Biochemist: The target is 50S ribosomal protein L29 from Flavobacteriaceae: MKIADLSIADCKSAIDFIEELKNNRLELLKTQDLDSNKDDTIKSLHELQYNIRNSLFKRLMKMRTKLE

The starting antibody Fv, with heavy (HC) and light (LC) chains each numbered sequentially, is: VH: EVQLVESGAEVKKPGASVKVSCKASGYTFTDFTMHWVRQAPGQRLEWMGWILIREDYTKYSQKFQDRVTITRDTSASTAYMELSSLRSEDTAIYYCARLGFSLYSDDLDDLANGRDYWGQGTLVTVSS VL: QSALTQPASVSGSPGQSITISCTGTSSDVENLEDASWFQQHPGKAPKLMLYDVSTRPSGVSSRFSGSKSGNTASLTISGLQAEDEADYYCSSETTNNRLVFGGGTKLTVL

Modelled complex:
């Protein structure tokens, strides 16, 4: 399943879940005194969340166009 | 109103570095990306990189990745682009740009109208 | 050299319609579903005219329209006016979340 196939509700749920994963990872890195800017997992989560937010934006803009 | 104000023109010698600032106002700085784009005289636009302001996460053009660093100071609503090991072919106008929509709003009224915003451009001249 | 190819120049007379093409030459940009178009007058910063192929930002004239077919996006300017004389750049985000600009097209209004 591709990101473009996600509904608005699924995009929102995925964004929230990824934020939770990011927070959990950041806590782990903090306890290990590691730099989050160099962590590949944090980088991958940033990119995934960004791509889902783009998909959400496109769906929301389609709704905006229909309203006007 | 959204404004992006860049630092003043710079003259540099080959081998030096330059750091251009871009102060943002009129919007929630941390809700958007910031892009850096340059244009040498009479030449095409070249994308250099972008930053997710809130996450402090950057992506760079493959061409510039060894020499460019993009940073930000959220307390000053300011983004920065630093280019090292300057050469004469780095002579260009350097733009910051807010391209795209708010990353953190799902309110239809809060979604960007698609408008882009650009700094006025910073001329960097690299000459011996 | 660019992953997005544009003609170097196009020309038209006032009142005509013209079309500028932008073709993806790499798998990273082949679908162009996010294609954008920027207008740039001499000495000024670029201005976004279209995004997501055909969507106009607020304040952009309906004389500017966009489409795509396969890996080619097109900008059409109808009712050509003297102030449309400018450089036009297409852009797209790669699958690796990097932005790419085309080489630019100089529009001359004769």
């Amino acid at each position: 399943m591709k990101i473009a196939d996600l509904s608005i509700a699924d995009c929102k749920s995925a964004i929230d879940f990824i934020e939770e994963l990011k927070n959990n990872r950041l806590e782990l890195l903090k306890t290990q005194d590691l730099d989050s800017n160099k962590d590949d997992t944090i980088k991958s989560l940033h990119e995934l969340q960004y791509n889902i937010r783009n998909s959400l934006f496109k769906r929301l803009m389609k709704m905006r166009t229909k309203l006007e | 109103e959204v404004q992006l104000v860049e630092s003043g023109a710079e003259v540099k010698k080959p081998g030096a570095s330059v750091k251009v600032s871009c102060k943002a106002s009129g919007y929630t700085f941390t809700d958007f990306t910031m892009h850096w784009v340059r244009q040498a005289p009479g030449q095409r636009l070249e994308w250099m990189g972008w930053i997710l302001i809130r996450e402090d996460y950057t992506k760079y053009s493959q061409k510039f990745q060894d020499r460019v660093t993009i940073t930000r100071d959220t307390s000053a609503s300011t983004a920065y682009m630093e280019l090292s090991s300057l050469r004469s072919e780095d002579t260009a106008i350097y733009y910051c740009a807010r391209l795209g929509f708010s990353l953190y709003s799902d309110d239809l009224d809060d979604l960007a109208n698609g408008r882009d915003y650009w700094g006025q451009g910073t001329l960097v001249t690299v000459s011996s | 050299q660019s992953a997005l190819t544009q003609p170097a120049s196009v020309s038209g007379s006032p009142g005509q319609s013209i079309t500028i093409s932008c073709t993806g030459t790499s798998s990273d940009v082949e679908n162009l579903e996010d294609a954008s178009w920027f207008q740039q007058h001499p000495g000024k910063a670029p201005k976004l005219m279209l995004y997501d192929v055909s969507t106009r930002p607020s304040g952009v004239s309906s004389r500017f329209s966009g489409s795509k077919s396969g890996n080619t996006a097109s900008l059409t300017i109808s009712g050509l006016q003297a102030e449309d004389e400018a450089d036009y750049y297409c852009s797209s985000e790669t699958t690796n979340n990097r932005l790419v600009f085309g080489g630019g097209t100089k529009l001359t209004v004769l």

Structural biologist: All structures and binding effects here are model predictions, and experiments might disagree.

Biochemist: The first round is HC A112E in CDR-H3, where the alanine grazes target M61 and R64. What happens?

Structural biologist: The modelled interface improves, and this becomes the working design. The glutamate makes no lasting contact, so its own interactions don't explain the gain. Nearby, HC F101 moves from target F57 to K58 and M61.

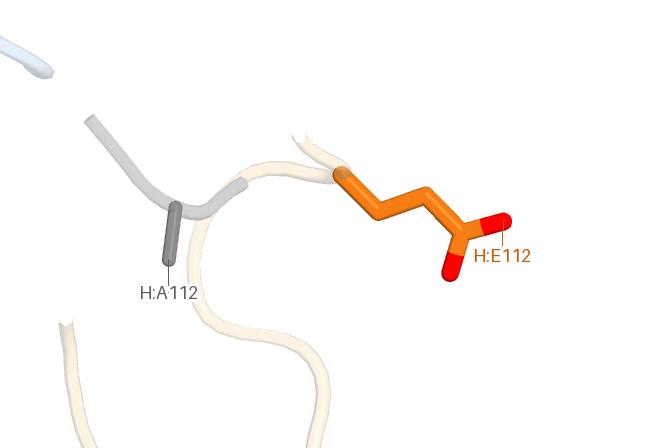
HC A112E, with the old binder overlaid on the new pose and no target residue close enough to draw; close-ups show old side chains gray, new ones orange and the target blue. Throughout, dashed lines are the polar contacts of just the one model drawn; a bond that most other predictions lack is treated as absent in the text.

Biochemist: Next comes HC T33E/Y57E/Y104E with LC D52W. In order, the old residues contact target Y50; K43, H46 and E47; R53; and, through salt bridges, K58 and K62.

Structural biologist: Predicted affinity decreases sharply, and the model cannot place the antibody reliably. Losing two aromatic rings and the salt bridges, while putting an acid near target E47, could all contribute.

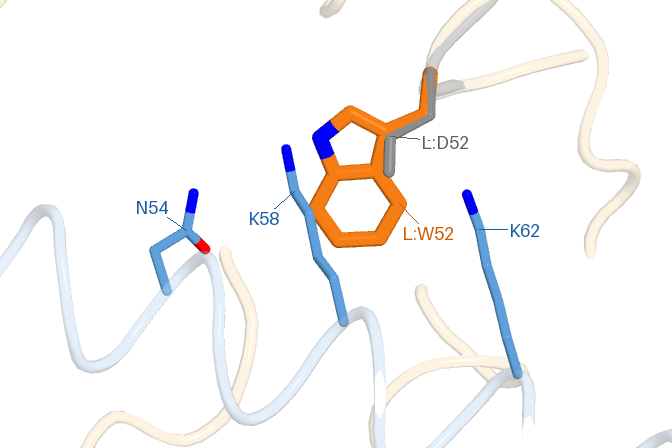
LC D52W, overlaid on the earlier design's pose, with target N54, K58 and K62.

Biochemist: And HC T33W/Y104F/L108F? T33, in CDR-H1, rests against target Y50, while in CDR-H3, Y104 lies on target R53 and L108 brushes L60.

Structural biologist: A large predicted loss, again without a trustworthy pose. Tryptophan might crowd target Y50, but the three substitutions can't be separated here.

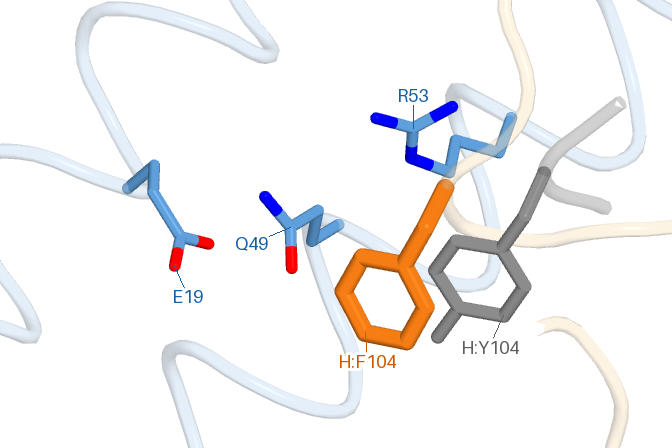
HC Y104F with target E19, Q49 and R53.

Biochemist: Now HC Y57F/K59N/F101D/D109Y. In CDR-H2, Y57 hydrogen-bonds to target E47 and K59 salt-bridges it. F101 meets target K58 and M61, and D109 skims R64.

Structural biologist: It underperforms badly in silico. HC F57 keeps the ring contacts, N59 loses touch, D101 meets target F57, and Y109 grazes target L67. Target E47 loses both polar partners, a plausible cause.

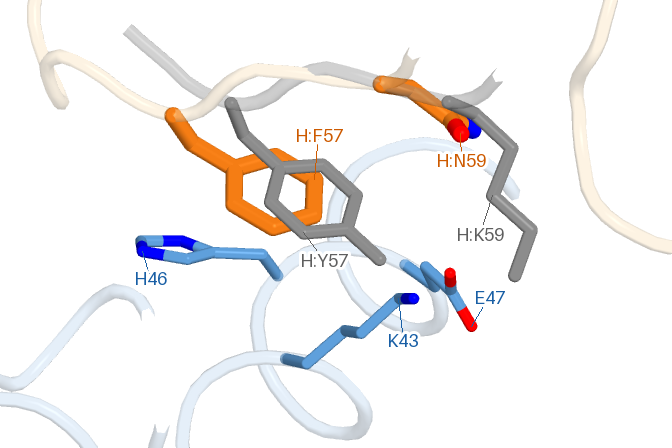
HC Y57F/K59N with target K43, H46 and E47.

Biochemist: What about HC F101W with LC E30G/A35V/T55K? Besides F101 on target K58 and M61, only LC T55 reaches the target, faintly, at K62.

Structural biologist: It is less likely to bind, by the model. The tryptophan lies on target F57 instead, and LC K55 grazes M61. That lysine may be unwelcome near target K58 and K62, though nothing isolates it.

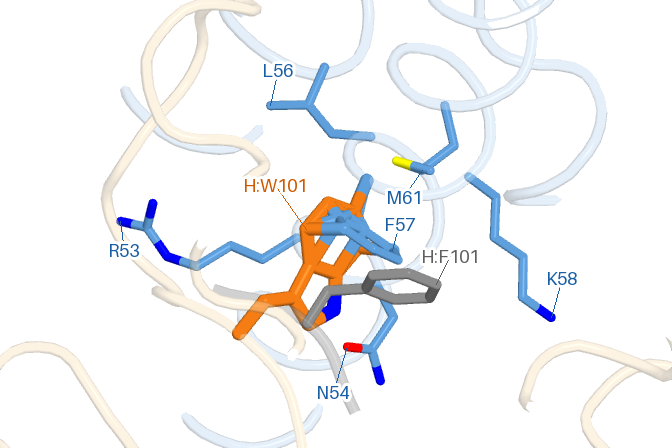
HC F101W with target R53, N54, L56, F57, K58 and M61.

Biochemist: Then HC Y57N/Y104H with LC E93T. The tyrosines cover target K43, H46, E47 and R53, and E93, in CDR-L3, hydrogen-bonds to target Y50.

Structural biologist: The modelled interface deteriorates greatly. HC N57 keeps target K43 and H46 but misses E47, HC H104 hardly reaches R53, and LC T93 has no stable contact. The shorter side chains probably leave too much uncovered.

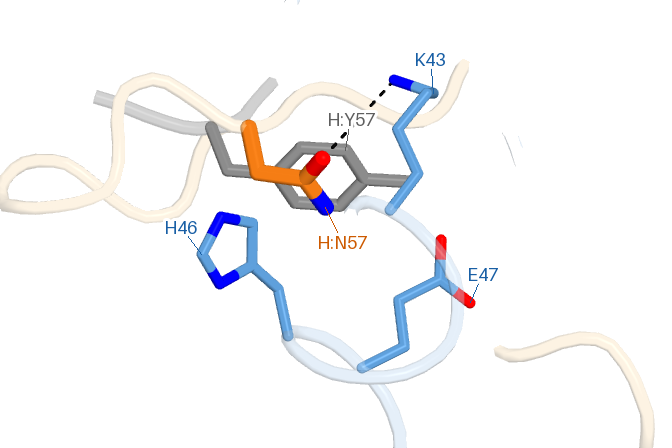
HC Y57N with target K43, H46 and E47.

Biochemist: HC F101P/L108F/L111Q is all CDR-H3. F101 contacts target K58 and M61, L108 brushes L60, and L111's backbone hydrogen-bonds to R64.

Structural biologist: Predicted affinity decreases. HC F108 contacts target F57 and L60 and makes a backbone hydrogen bond to R64, but HC Q111 detaches and P101 shifts to target F57. Proline may constrain the loop unhelpfully.

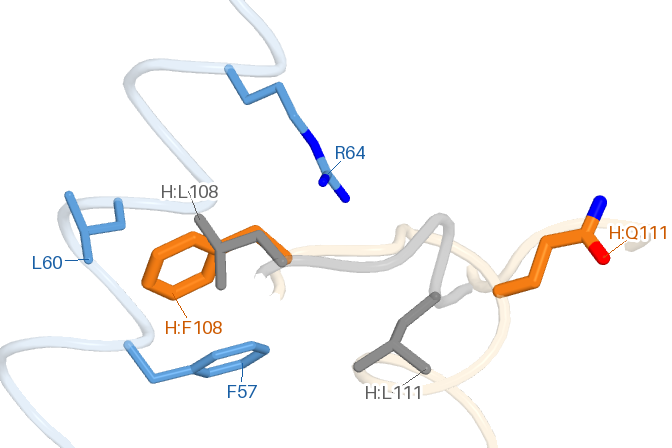
HC L108F/L111Q with target F57, L60 and R64.

Biochemist: How does HC L52A/S102L/N113I with LC D34L fare? L52 sits against target Y50, S102 and D34 graze F57 and K58 respectively, and N113 touches M61 and hydrogen-bonds to R64.

Structural biologist: It is far less likely to bind, by the model, which finds no dependable pose. Trimming HC L52 could open a gap beside target Y50, but that is only a guess.

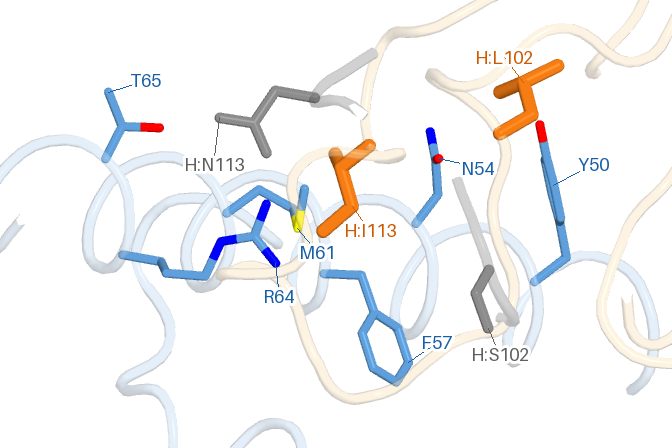
HC N113I/S102L, overlaid on the earlier design's pose, with target Y50, N54, F57, M61, R64 and T65.

Biochemist: Next, HC E112A/N113D with LC Y51L/N96S, which restores the original alanine. Only N113 has steady contacts, with target M61 and R64.

Structural biologist: This outperforms in silico and becomes the working design. HC D113 gives up those contacts, and LC L51, a framework residue, just reaches target M61. Aspartate may suit the generally basic surroundings, but the contacts don't account for the gain.

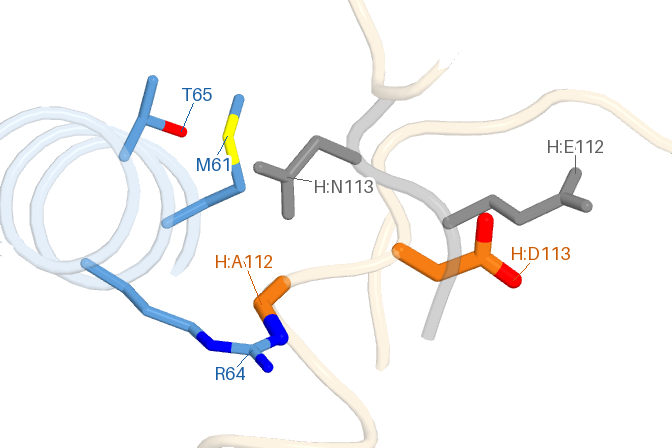
HC N113D/E112A with target M61, R64 and T65.

Biochemist: What does HC Y57F do alone? The tyrosine lies along target K43, H46 and E47, hydrogen-bonding to the last.

Structural biologist: It gives a predicted loss. Phenylalanine touches the same residues but lacks the hydroxyl, so the bond to target E47 probably matters. LC D52 also loses its salt bridge to target K62.

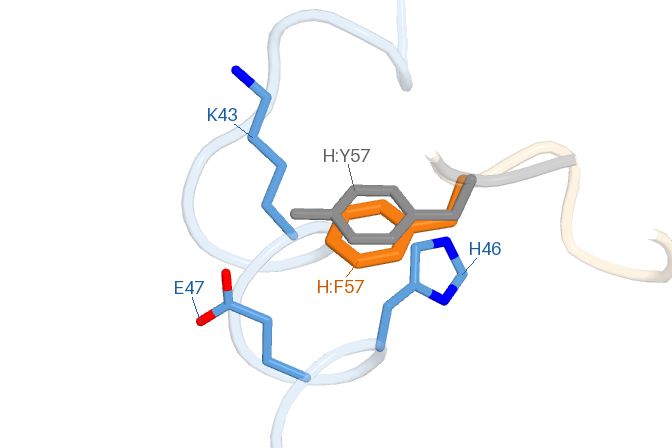
HC Y57F with target K43, H46 and E47.

Biochemist: And HC Y57F/L103F/L111G with LC A35V? Y57 is as before, L103 contacts target Y50, R53 and N54, L111 touches F57, and A35 has no steady contact.

Structural biologist: The modelled interface deteriorates. The pose shifts, HC F103 trades target N54 for Q49 while keeping its backbone hydrogen bond to R53, and HC G111 loses contact. The missing hydroxyl at HC 57 could be enough to explain it.

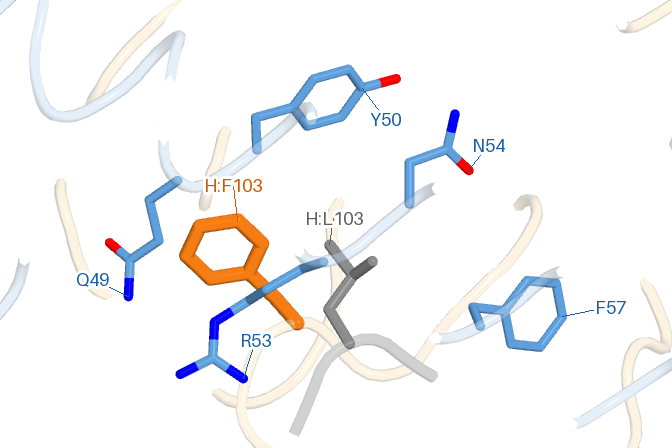
HC L103F with target Q49, Y50, R53, N54 and F57.

Biochemist: HC K59R keeps the charge. The lysine both lies against target E47 and forms a salt bridge with it.

Structural biologist: Predicted affinity decreases steeply. Arginine retains the bridge but not the close packing, and LC D52's bridge to target K62 disappears. Shape seems to matter alongside charge, though these changes hardly explain so large a drop.

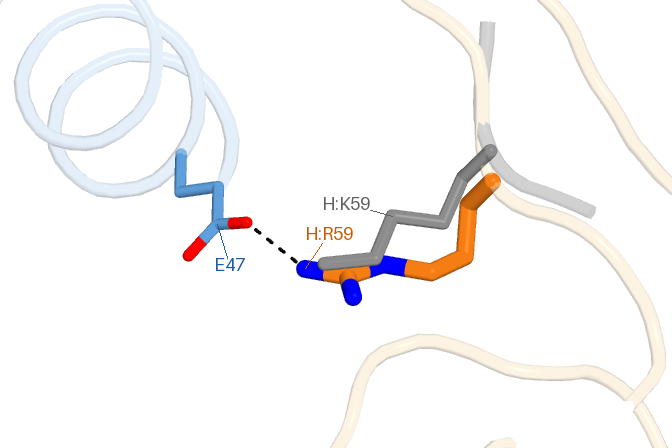
HC K59R with target E47.

Biochemist: What about HC L111R, replacing a leucine that rests on target F57?

Structural biologist: Predicted affinity stays about level, so the working design stands. The arginine finds no steady partner, suggesting that the leucine's contact contributes little.

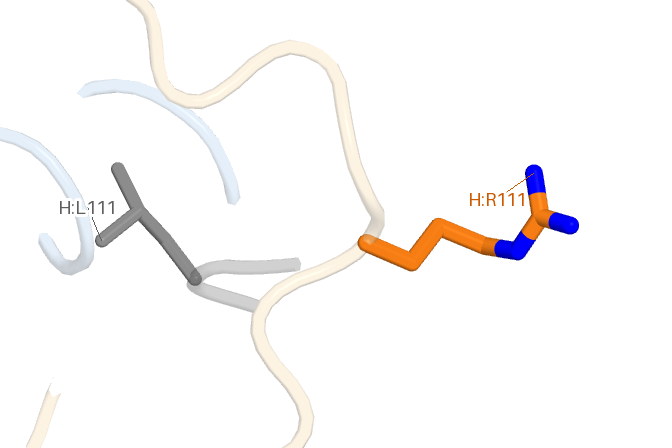
HC L111R, with the old binder overlaid on the new pose and no target residue close enough to draw.

Biochemist: Now HC E55D/L103V/L108A with LC E93T. E55, in CDR-H2, bridges to target K22 and touches H46, but sits near the like-charged E19. L103 covers target Y50, R53 and N54, L108 skims R64, and E93 bonds to Y50.

Structural biologist: It underperforms in silico, and the pose moves. HC D55 keeps target K22 and H46, but HC V103 only grazes Y50 and R53, while HC A108 and LC T93 lose contact. A looser hold around target Y50 is a likely reason.

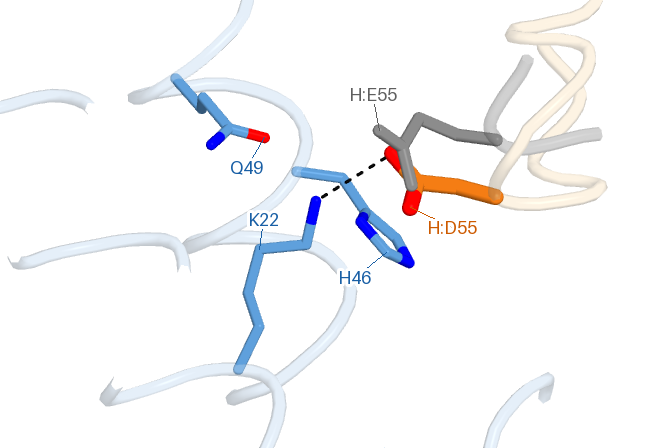
HC E55D with target K22, H46 and Q49.

Biochemist: Then HC T33R/F101L/S102Q/L108H. F101 lies on target K58 and M61, and the others lightly touch target Y50, F57 and R64, respectively.

Structural biologist: There is no clear predicted gain or loss, and nothing carries forward. HC L101 keeps both contacts, Q102 settles on target F57, and R33 hydrogen-bonds to target Y50. However, Y50 loses HC W50's packing and LC E93's bond, so the changes may cancel.

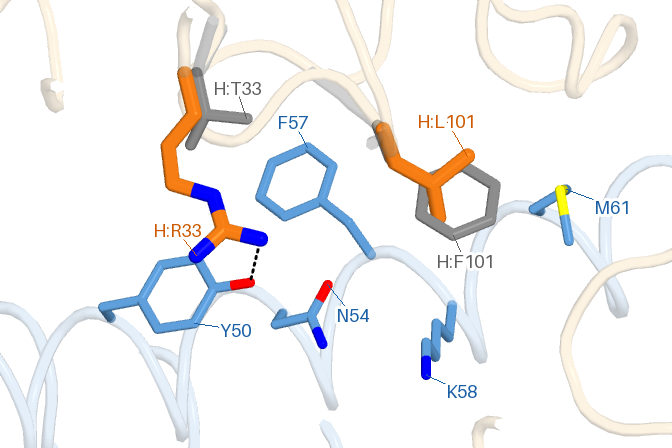
HC F101L/T33R with target Y50, N54, F57, K58 and M61.

Biochemist: How about HC E55D/S102G/Y104F? E55 pairs with target K22 near E19, S102 grazes F57, and Y104 lies on R53.

Structural biologist: It is more likely to bind, by the model, and becomes the working design. The contacts persist, but HC D55 avoids target E19, which now forms a salt bridge with HC R54, despite that arginine's proximity to target K22 and R53. The shorter acid may ease repulsion, though no substitution earns sole credit. Since F104 is tolerated here, suspicion for round three falls more on its companions.

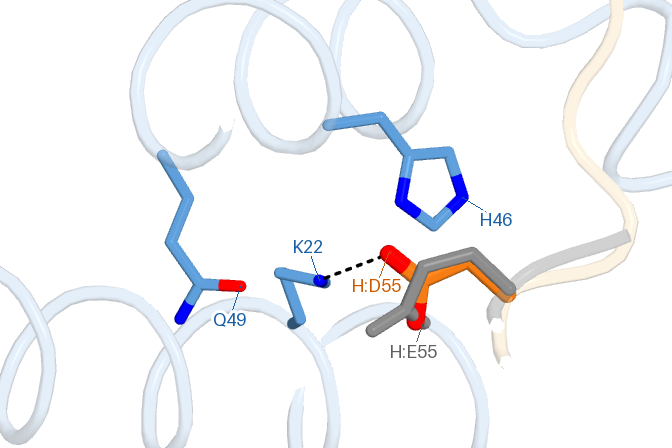
HC E55D with target K22, H46 and Q49.

Biochemist: Next is HC L108W with LC A35V/T55E. L108 now touches target F57, T55 in CDR-L2 touches M61, and A35 has no steady contact.

Structural biologist: It performs about the same in silico and isn't kept. The tryptophan spreads across target K12, L56, F57 and L60, and LC E55 adds target K62. These contacts may add little, or their effects may offset each other.

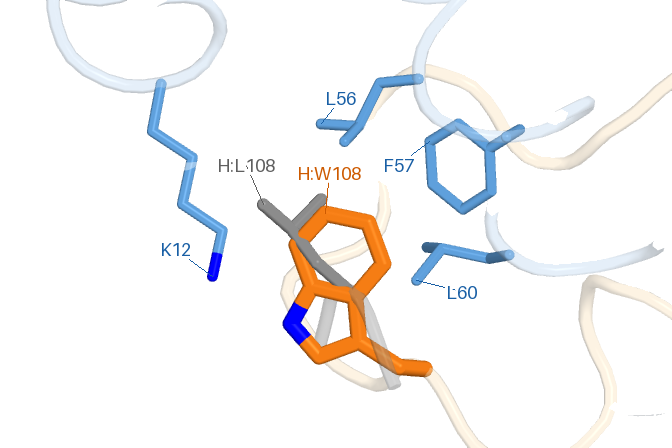
HC L108W with target K12, L56, F57 and L60.

Biochemist: And HC L108W alone, from that same leucine on target F57?

Structural biologist: Predicted affinity is essentially unchanged, so the leucine stays. Tryptophan reaches target K12, I15, L56, F57 and L60, yet covering more of this mostly hydrophobic patch apparently brings no net benefit.

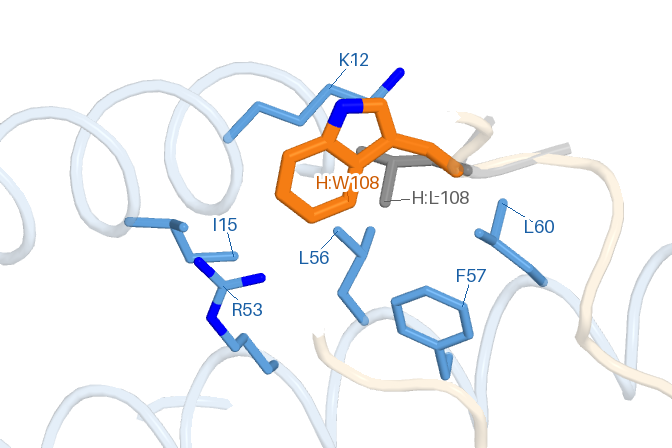
HC L108W with target K12, I15, R53, L56, F57 and L60.

Biochemist: Which design is best overall?

Structural biologist: The one from round sixteen, carrying HC E55D/S102G/Y104F/N113D and LC Y51L/N96S. It far outperforms the start in silico, with a confidently modelled interface. Its sequence is: VH: EVQLVESGAEVKKPGASVKVSCKASGYTFTDFTMHWVRQAPGQRLEWMGWILIRDDYTKYSQKFQDRVTITRDTSASTAYMELSSLRSEDTAIYYCARLGFGLFSDDLDDLADGRDYWGQGTLVTVSS VL: QSALTQPASVSGSPGQSITISCTGTSSDVENLEDASWFQQHPGKAPKLMLLDVSTRPSGVSSRFSGSKSGNTASLTISGLQAEDEADYYCSSETTSNRLVFGGGTKLTVL

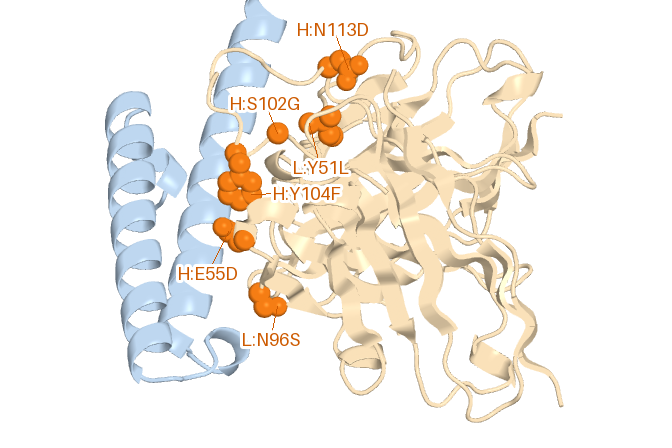
The final complex, with the target pale blue, the binder pale orange and side chains that differ from the start as orange spheres.

Biochemist: So what does this target want from a binder?

Structural biologist: The predictions favor tyrosine at HC 57 and lysine at HC 59, both engaging target E47. These are the best-supported preferences, since even conservative single substitutions give predicted losses.

The other preferences rest on contacts and combined substitutions. Target Y50 is enclosed by hydrophobic HC W50, L52 and L103, with a hydrogen bond from LC E93. An aromatic ring at HC 104 covers target R53, and a hydrophobic side chain at HC 101 meets F57, K58 and M61. Complementary charges complete the interface: HC D55 with target K22, HC R54 with E19, and LC D52 with K58 and K62.

The predictions argue against disturbing the partners of target E47, shrinking side chains around Y50, or stripping several anchors together. HC 108 and 111 tolerate change, but extra bulk or charge there brings no predicted gain.